# Shaping a nanobody against bacterial arsenate reductase

The target, arsenate reductase: MKKVLVLCTGNSCRSVMAEALINQLKDGYEAVSAGSFPAGYVHPKSIETLKRHGVDAGEPRSKSWDEFAGHEFDYVITVCDNAANEVCPVLMGSQTKLHWSTPDPAKAEGSDRDIEVAFDEAFNMLKTRIEQELP

The starting nanobody, numbered sequentially along its chain: EVQLVESGGGLVKPGGSLRLSCAASGFTFSTAHNAWFRQAPGKEREFVSAIYIDGSTRYVDSVKGRFTISRDNAKNSLYLQMNSLRAEDTAVYYCAALEVDFGRYRDYYYWGQGTLVTVSS

Structure prediction before any mutation:
Amino acid sequence: MKKVLVLCTGNSCRSVMAEALINQLKDGYEAVSAGSFPAGYVHPKSIETLKRHGVDAGEPRSKSWDEFAGHEFDYVITVCDNAANEVCPVLMGSQTKLHWSTPDPAKAEGSDRDIEVAFDEAFNMLKTRIEQELP
Amino acid sequence: EVQLVESGGGLVKPGGSLRLSCAASGFTFSTAHNAWFRQAPGKEREFVSAIYIDGSTRYVDSVKGRFTISRDNAKNSLYLQMNSLRAEDTAVYYCAALEVDFGRYRDYYYWGQGTLVTVSS
């Protein structure tokens, strides 16, 4: 079982979707997500987008990486550019570090449909990275 | 316009103390989560401490017992009391705020320009 920690500063959108995608698509992997300064909520469109694509979201939470202090991970994956520049001090051992730069879908402007499209785009980018980069 | 302005940085000897302040304008700290981050020269940015809307606090392990975050909502200001300072605490310290718009499900991260703290003999 390969352990994956997915990081984004807020842990509300991209990292939540990546966590769910890895857990559903990659046998032999177990993913969790966290942030350095969590938003405190999971964006509803994260859950809606996962459901539209047939992915079980589980019960995600926006949470601090402190909850994983002392845990060991095989992969640490950052999905937003702010997280790529942040130190995660709580991890033990050595990890393969990956960075999957993904635009923030919650910052999309326009109609509800435009925001929905932005979430679908982020979802597809993350899915592609998961398929290509996790053996 | 949202602005966060840090002050209180300076040169201090190891073992000394400093108190950082951050004044906010253009939004209200009481409706935001607040934090301090720091960045040493040539290093990545490090989370230092947070105080949440509900008043609970969080600290990186390296500062626990030495630093205290606090907030004065009446003055719309955030503080970091730094005691027992060490050379590794030398960094530019940034005030941060996370304002959450639950009506639109948007989170707004605001950052100050930083105040330099140098801990040196």
């Amino acid at each position: 079982m390969k352990k994956v920690l997915v990081l984004c500063t807020g842990n509300s959108c991209r990292s939540v979707m990546a966590e769910a995608l890895i857990n559903q698509l990659k046998d032999g992997y177990e993913a969790v997500s966290a942030g350095s300064f969590p938003a405190g909520y999971v964006h509803p469109k994260s859950i809606e987008t996962l459901k539209r694509h047939g992915v079980d979201a589980g019960e995600p939470r926006s949470k601090s990486w402190d909850e994983f202090a002392g845990h060991e991970f095989d992969y640490v994956i950052t999905v937003c550019d702010n997280a790529a520049n942040e130190v995660c001090p709580v991890l033990m051992g050595s990890q393969t570090k990956l960075h999957w730069s993904t635009p923030d879908p919650a910052k999309a402007e326009g109609s509800d449909r435009d925001i929905e499209v932005a979430f679908d785009e982020a979802f597809n980018m993350l899915k592609t990275r998961i398929e290509q980069e996790l053996p | 316009e949202v602005q966060l302005v840090e002050s209180g940085g300076g040169l201090v000897k190891p073992g000394g103390s400093l108190r950082l302040s951050c004044a906010a304008s253009g939004f209200t700290f009481s409706t935001a989560h607040n934090a301090w981050f720091r960045q040493a020269p040539g290093k990545e940015r490090e989370f230092v401490s947070a105080i949440y809307i509900d008043g609970s606090t969080r600290y990186v392990d390296s500062v626990k017992g030495r630093f205290t975050i606090s907030r004065d909502n009446a003055k719309n200001s955030l503080y970091l009391q730094m005691n027992s300072l060490r050379a590794e605490d030398t960094a530019v310290y940034y005030c941060a705020a996370l304002e959450v718009d639950f009506g639109r499900y948007r989170d707004y991260y605001y950052w100050g320009q930083g105040t330099l703290v140098t801990v040196s003999s």

All structures and outcomes described here are computed predictions, and none has been measured.

## Round 1

Once Y52N, F102Y, Y105W and Y109D are introduced, the predicted interaction between binder and target weakens sharply. In the starting design, binder Tyr52 and Tyr109 lie against target Phe37, while binder Phe102 and Tyr105 meet target Tyr41. The variant cannot be placed reliably, so its contacts are unknown. Replacing rings with small polar groups may strip cover from target Phe37, but no single mutation can be blamed. The starting design remains the parent sequence.

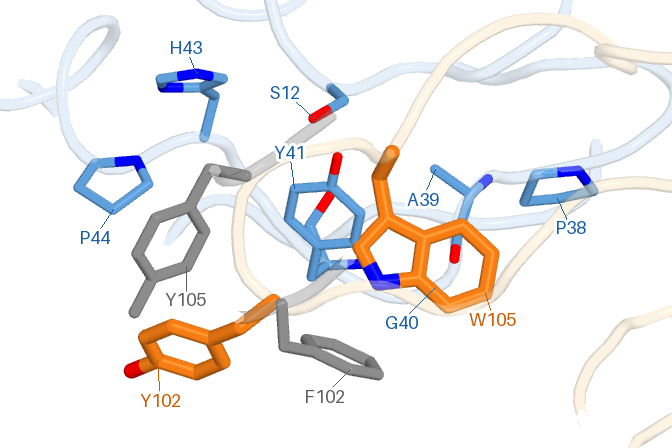
Y105W and F102Y are overlaid on the earlier pose near target Tyr41, His43 and Pro44, with old side chains gray, new ones orange and target residues blue. These views use one predicted model apiece and draw its polar contacts as dashes; the text counts only contacts that most of the models share.

## Round 2

Computed against the parent sequence, A32Y with H33K is strongly negative for binding. In the binder's CDR1 loop, Ala32 has no lasting contact and His33 rests on target Phe37. The mutations add bulk and positive charge side by side, but with no dependable structure for the variant, the contacts do not explain the loss. Neither is kept.

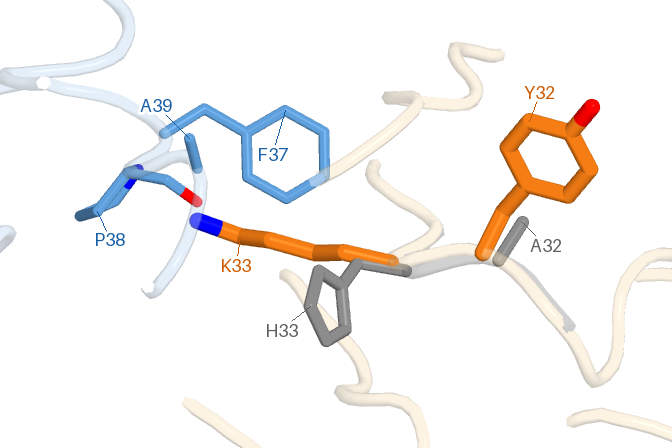
H33K and A32Y are superimposed on the earlier pose beside target Phe37, Pro38 and Ala39.

## Round 3

The L98M, Y109R variant is predicted to engage the target far less strongly than the parent sequence does. In CDR3, binder Leu98 touches target Phe37 and Ala39. Binder Tyr109 contacts target Thr9 and Phe37, hydrogen-bonding to the latter's backbone. No clear binding mode emerges for the variant, which is dropped. A flexible, charged arginine may be a poor substitute for a ring that combines packing with a well-placed hydroxyl.

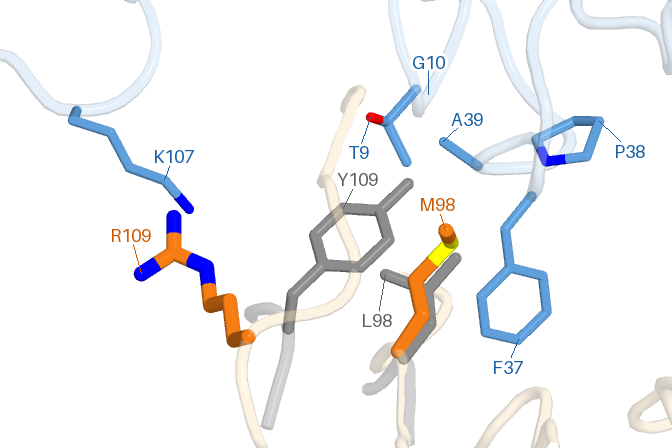
Y109R and L98M are shown on the earlier pose near target Thr9, Phe37 and Ala39.

## Round 4

With H33M, R58L, F102I and D107M in place, the modelled interaction weakens greatly. Binder Arg58, in CDR2, ordinarily forms a salt bridge with target Asp66 and hydrogen bonds to target Ser64 and the Ser36 backbone. A leucine side chain can supply none of these. That is a plausible cause, although the variant's position is uncertain and the other mutations also alter contacting residues. The parent sequence stands.

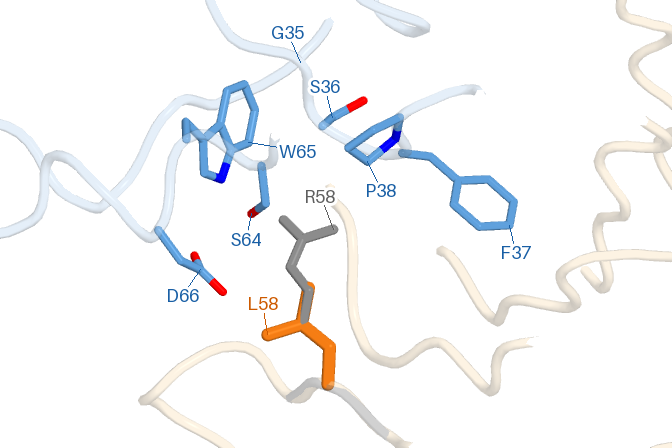
R58L is laid onto the earlier pose near target Ser36, Ser64 and Asp66.

## Round 5

Compared with the parent sequence, the set H33K, F102L, D107H and Y108K is computed to be positive for binding. Binder Lys33 preserves the packing against target Phe37 and adds a hydrogen bond to the target's Ala39 backbone, as suits a long aliphatic chain tipped with a donor. Binder Asp107 had a backbone hydrogen bond to target Lys107, whereas the new histidine lies against target Ala39 and Tyr41 and hydrogen-bonds to that tyrosine.

Binder Leu102 maintains the contact with target Tyr41, and binder position 108 gives up a marginal contact with target Lys107. Elsewhere, binder Phe47 and Ala50 settle against target Ser36 and Phe37, respectively. The gain probably reflects a closer fit along this target loop, and all four mutations enter the parent sequence.

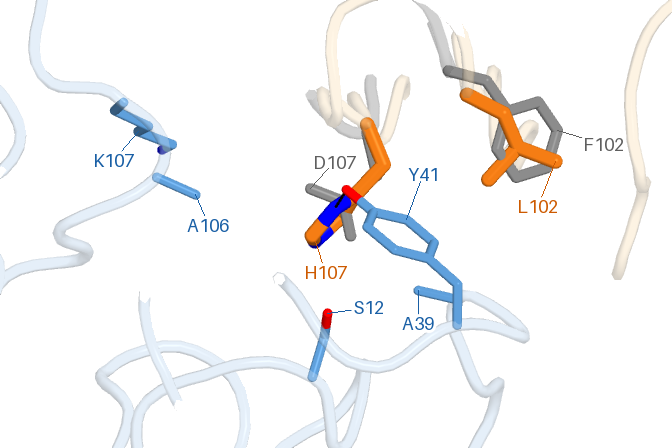
D107H and F102L appear with target Ala39, Tyr41 and Lys107.

## Round 6

The K33H, H107D variant is expected to hold the target much less firmly than the parent sequence does. Binder His33 still touches target Phe37, and binder Asp107 still packs and hydrogen-bonds with target Tyr41, but neither reaches target Ala39. Other losses include the bond from binder Arg58 to target Ser64. This double reversion, which is discarded, suggests that binder Lys33, His107 or both underpin the previous gain.

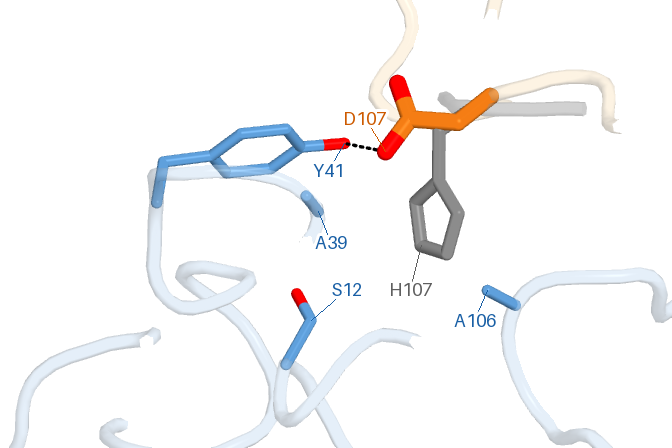
H107D is shown beside target Ala39 and Tyr41.

## Round 7

Once N34I, R58K, H107Y and Y109F are made, the predicted interaction becomes far weaker. Binder Asn34 only grazes target Phe37, but the other replaced side chains all make hydrogen bonds to the target. Phenylalanine lacks the hydroxyl that binder Tyr109 offers to the target's Phe37 backbone, lysine has fewer donors than arginine, and tyrosine is larger than histidine. Such changes may disturb polar geometry, though no trustworthy pose shows this. None is retained.

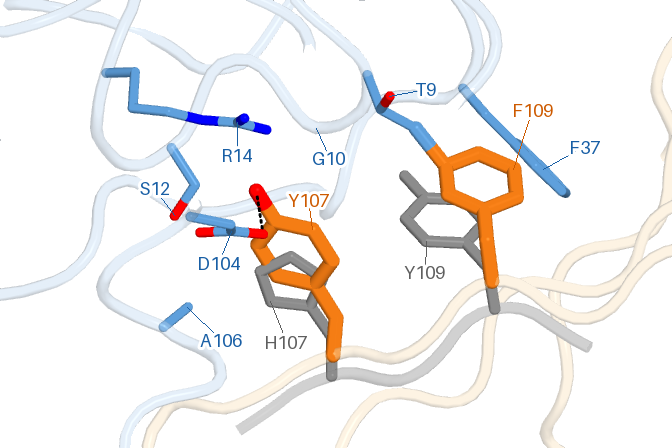
H107Y and Y109F are drawn with target Thr9, Ser12 and Phe37.

## Round 8

The computed effect of N34T with A35V, relative to the parent sequence, is strongly negative for binding. Binder residue 34 still skims target Phe37, and binder Val35 touches that ring as alanine did. However, the binder's own Phe37 loses contact with target Phe37, and binder Phe47 leaves target Ser36. The branched valine may prop the surfaces apart, although its effect is not separated from the threonine's. Both are set aside.

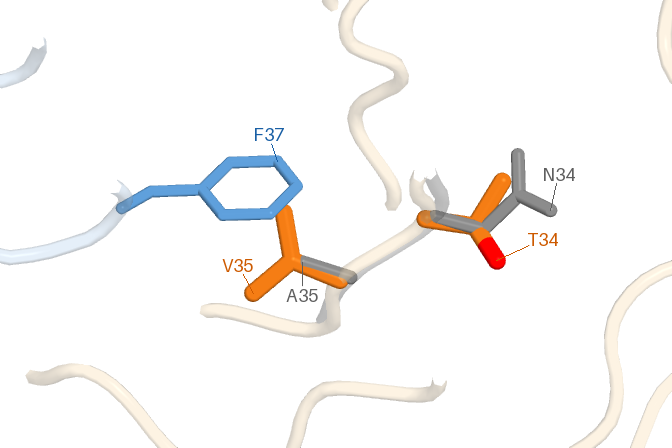
A35V and N34T are shown next to target Phe37.

## Round 9

The L102K, R106T variant engages the target far more weakly than the parent sequence in the prediction. Binder Leu102 lies against target Tyr41, to which binder Arg106 makes a backbone hydrogen bond. Lysine would bring charge to a nonpolar contact, and threonine might reshape the CDR3 backbone. Both ideas are tentative because the variant has no well-defined placement, and it is not carried forward.

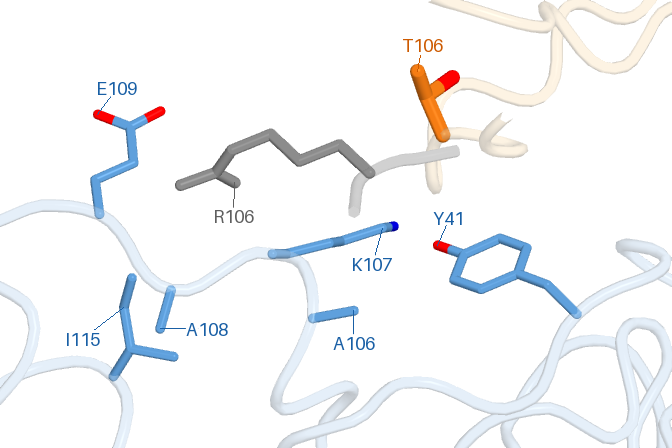
R106T is overlaid on the earlier pose near target Tyr41, Ala106 and Lys107.

## Round 10

After N34I, R58K, L98Y and R106D are introduced, the modelled interaction weakens severely. In the parent sequence, binder Leu98 and, marginally, Asn34 touch target Phe37, while binder Arg58 pairs with target Asp66. Tyrosine could crowd the target's ring, and lysine could keep the charge pairing yet miss the neighboring hydrogen bonds. R106D also reverses a CDR3 charge. The variant's contacts are unresolved, and the parent sequence is unchanged.

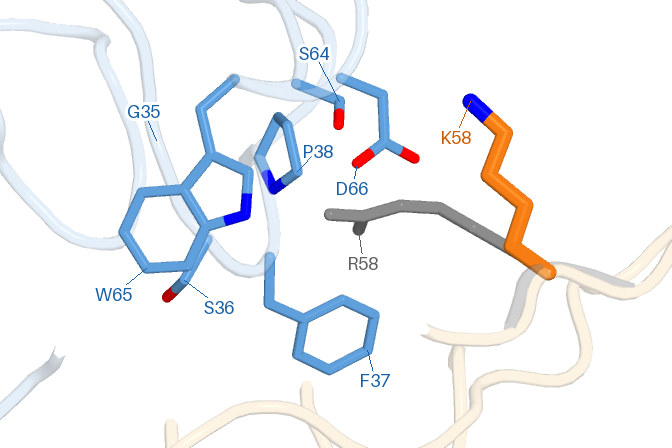
R58K is placed on the earlier pose beside target Ser36, Ser64 and Asp66.

## Round 11

Set against the parent sequence, Y52W, R58G, V100W and L102F together are computed to be very unfavorable for binding. Binder Tyr52 brushes target Phe37, and binder Val100 and Leu102 rest on target Tyr41. Each becomes bulkier, while glycine removes the binder side chain that bridges to target Asp66. Crowding or the missing salt bridge could be responsible, but no reliable complex distinguishes them. The set is rejected.

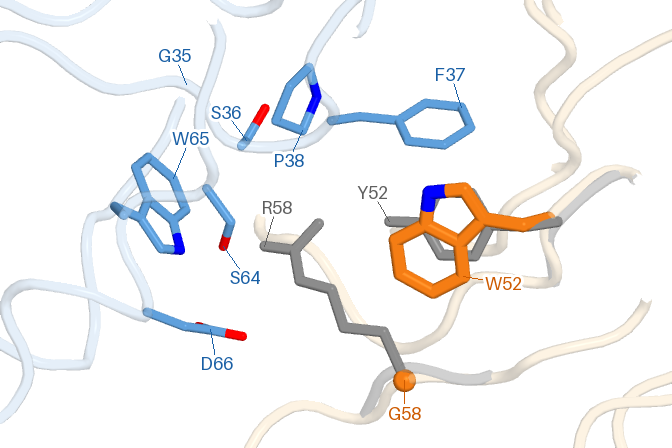
R58G and Y52W are superimposed on the earlier pose near target Phe37, Ser64 and Asp66.

## Round 12

The L102Y, H107V variant is predicted to bind much less strongly than the parent sequence. Binder Leu102 and His107 both contact target Tyr41. Valine cannot reproduce the histidine's side-chain hydrogen bond, and tyrosine needs more room than leucine, so the fit around the target's ring may suffer. The variant's orientation remains uncertain, and neither mutation is adopted.

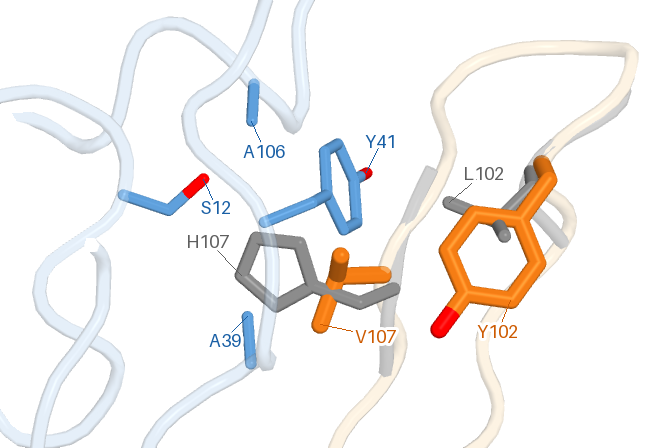
H107V and L102Y appear alongside target Ala39 and Tyr41.

## Round 13

Once F29L and Y105H are introduced, the predicted interaction strengthens. Binder position 29, in CDR1, has no persistent contact before or after. Binder Tyr105 lay against target Tyr41, His43 and Pro44, with backbone hydrogen bonds to Tyr41 and His43. The smaller histidine keeps only the Pro44 packing and the Tyr41 bond. These sparser contacts do not explain the gain, which might arise from loop conformation. Both mutations join the parent sequence.

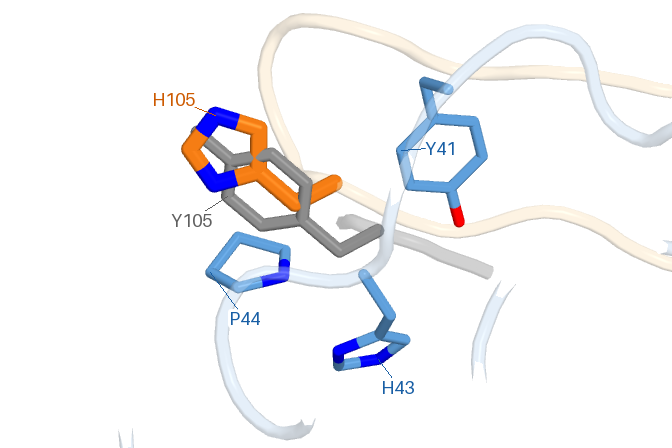
Y105H is shown with target Tyr41, His43 and Pro44.

## Round 14

Computed against the parent sequence, K33L with R106Y is heavily negative for binding. Leucine might still cover target Phe37, but it lacks the amino group through which binder Lys33 bonds to the target's Ala39 backbone. Binder Arg106 bonds to target Tyr41 through its backbone, which tyrosine could in principle do too. The lost lysine is thus a reasonable suspect, though no secure pose confirms it. The pair is discarded.

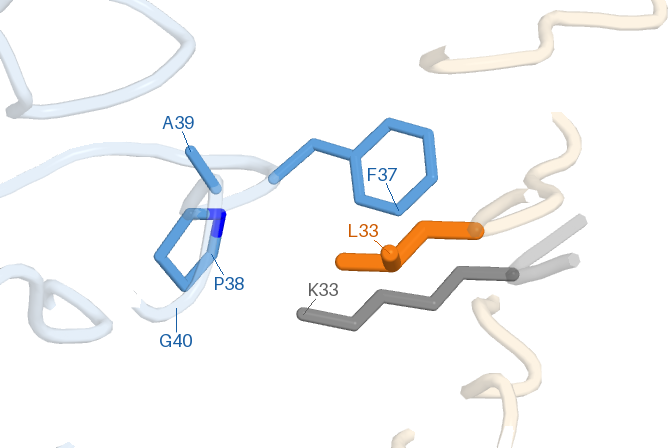
K33L is drawn beside target Phe37, Pro38 and Ala39.

## Round 15

The A32Y, H105S variant is predicted to engage the target more strongly than the parent sequence does, and it takes that sequence's place. Binder Ser105 still touches target Pro44, while its backbone hydrogen bond moves from target Tyr41 to His43, so a ring appears unnecessary here. Binder Tyr32, like the alanine before it, has no stable contact, and the source of the gain is unclear. The binder now carries both A32Y and H33K, which fared poorly in round 2, so their effect seems to depend on the surrounding sequence.

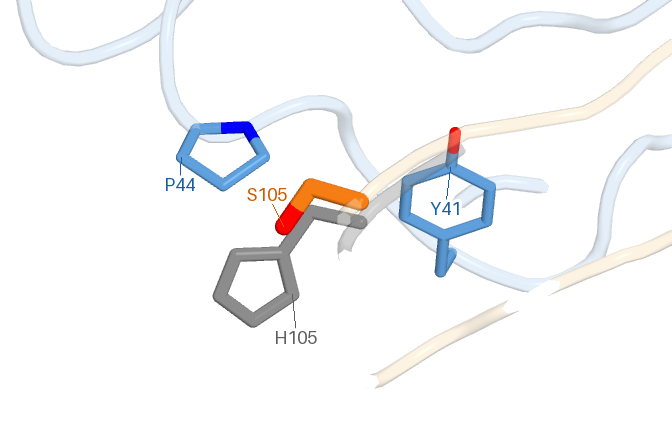
H105S is shown near target Tyr41 and Pro44.

## Round 16

With Y52T and R58S introduced, the modelled interaction weakens sharply. Binder Tyr52 lightly touched target Phe37 and Pro38, while binder Arg58 bonded to the target's Ser36 backbone, lay against its Ser64 and paired with its Asp66. Neither shorter replacement maintains a contact. The hydrogen bond from binder Lys33 also shifts from target Ala39 to Pro38. Losing the arginine's reach and charge probably matters most, though it is not tested alone. The parent sequence is kept.

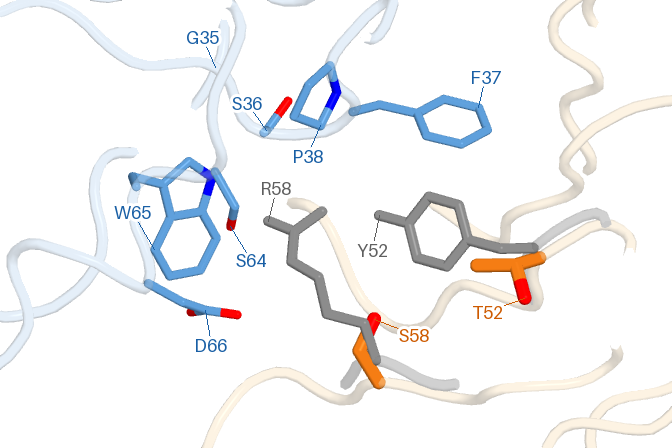
R58S and Y52T appear with target Ser36, Phe37, Ser64 and Asp66.

## What the target wants from a binder

The best design comes from round 15 and is predicted to bind far better than the start, with a confidently modelled interface. It carries F29L, A32Y, H33K, F102L, Y105S, D107H and Y108K.

Its sequence: EVQLVESGGGLVKPGGSLRLSCAASGFTLSTYKNAWFRQAPGKEREFVSAIYIDGSTRYVDSVKGRFTISRDNAKNSLYLQMNSLRAEDTAVYYCAALEVDLGRSRHKYYWGQGTLVTVSS

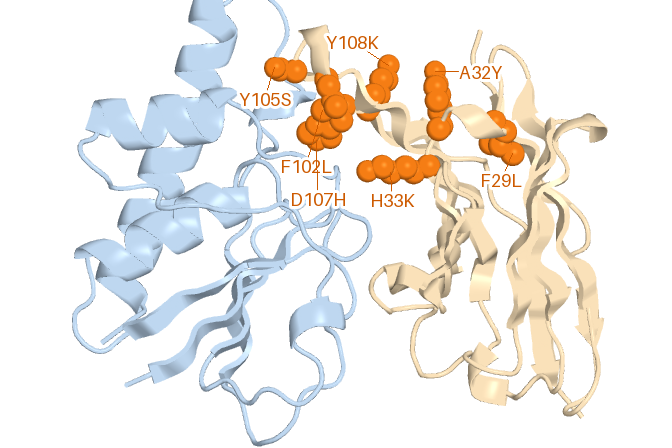
The final complex shows the target in pale blue and the binder in pale orange, with side chains that differ from the start as orange spheres.

The predictions favor a binder that surrounds target Phe37 and Tyr41 and hydrogen-bonds to the loop carrying them. Around target Phe37, the binder supplies small Ala35 and Ala50, nonpolar Leu98 and framework Phe37, and Lys33 and Tyr109, which both pack and donate hydrogen bonds. Target Tyr41 is served by the binder's aliphatic Val100 and Leu102 and the polar ring of His107.

Beyond this core, the predictions favor a long, positive arginine at binder position 58, facing target Asp66. A small residue suffices at binder position 105, and binder framework residues 44 to 46 lie along target Asn85 to Val87.

The changes to avoid, on these predictions, are replacing binder Arg58 or Tyr109, swapping Lys33 or His107 for nonpolar residues, and adding bulk at binder positions 35, 98 or 100. Because every mutation came with others, these preferences are inferences from combinations.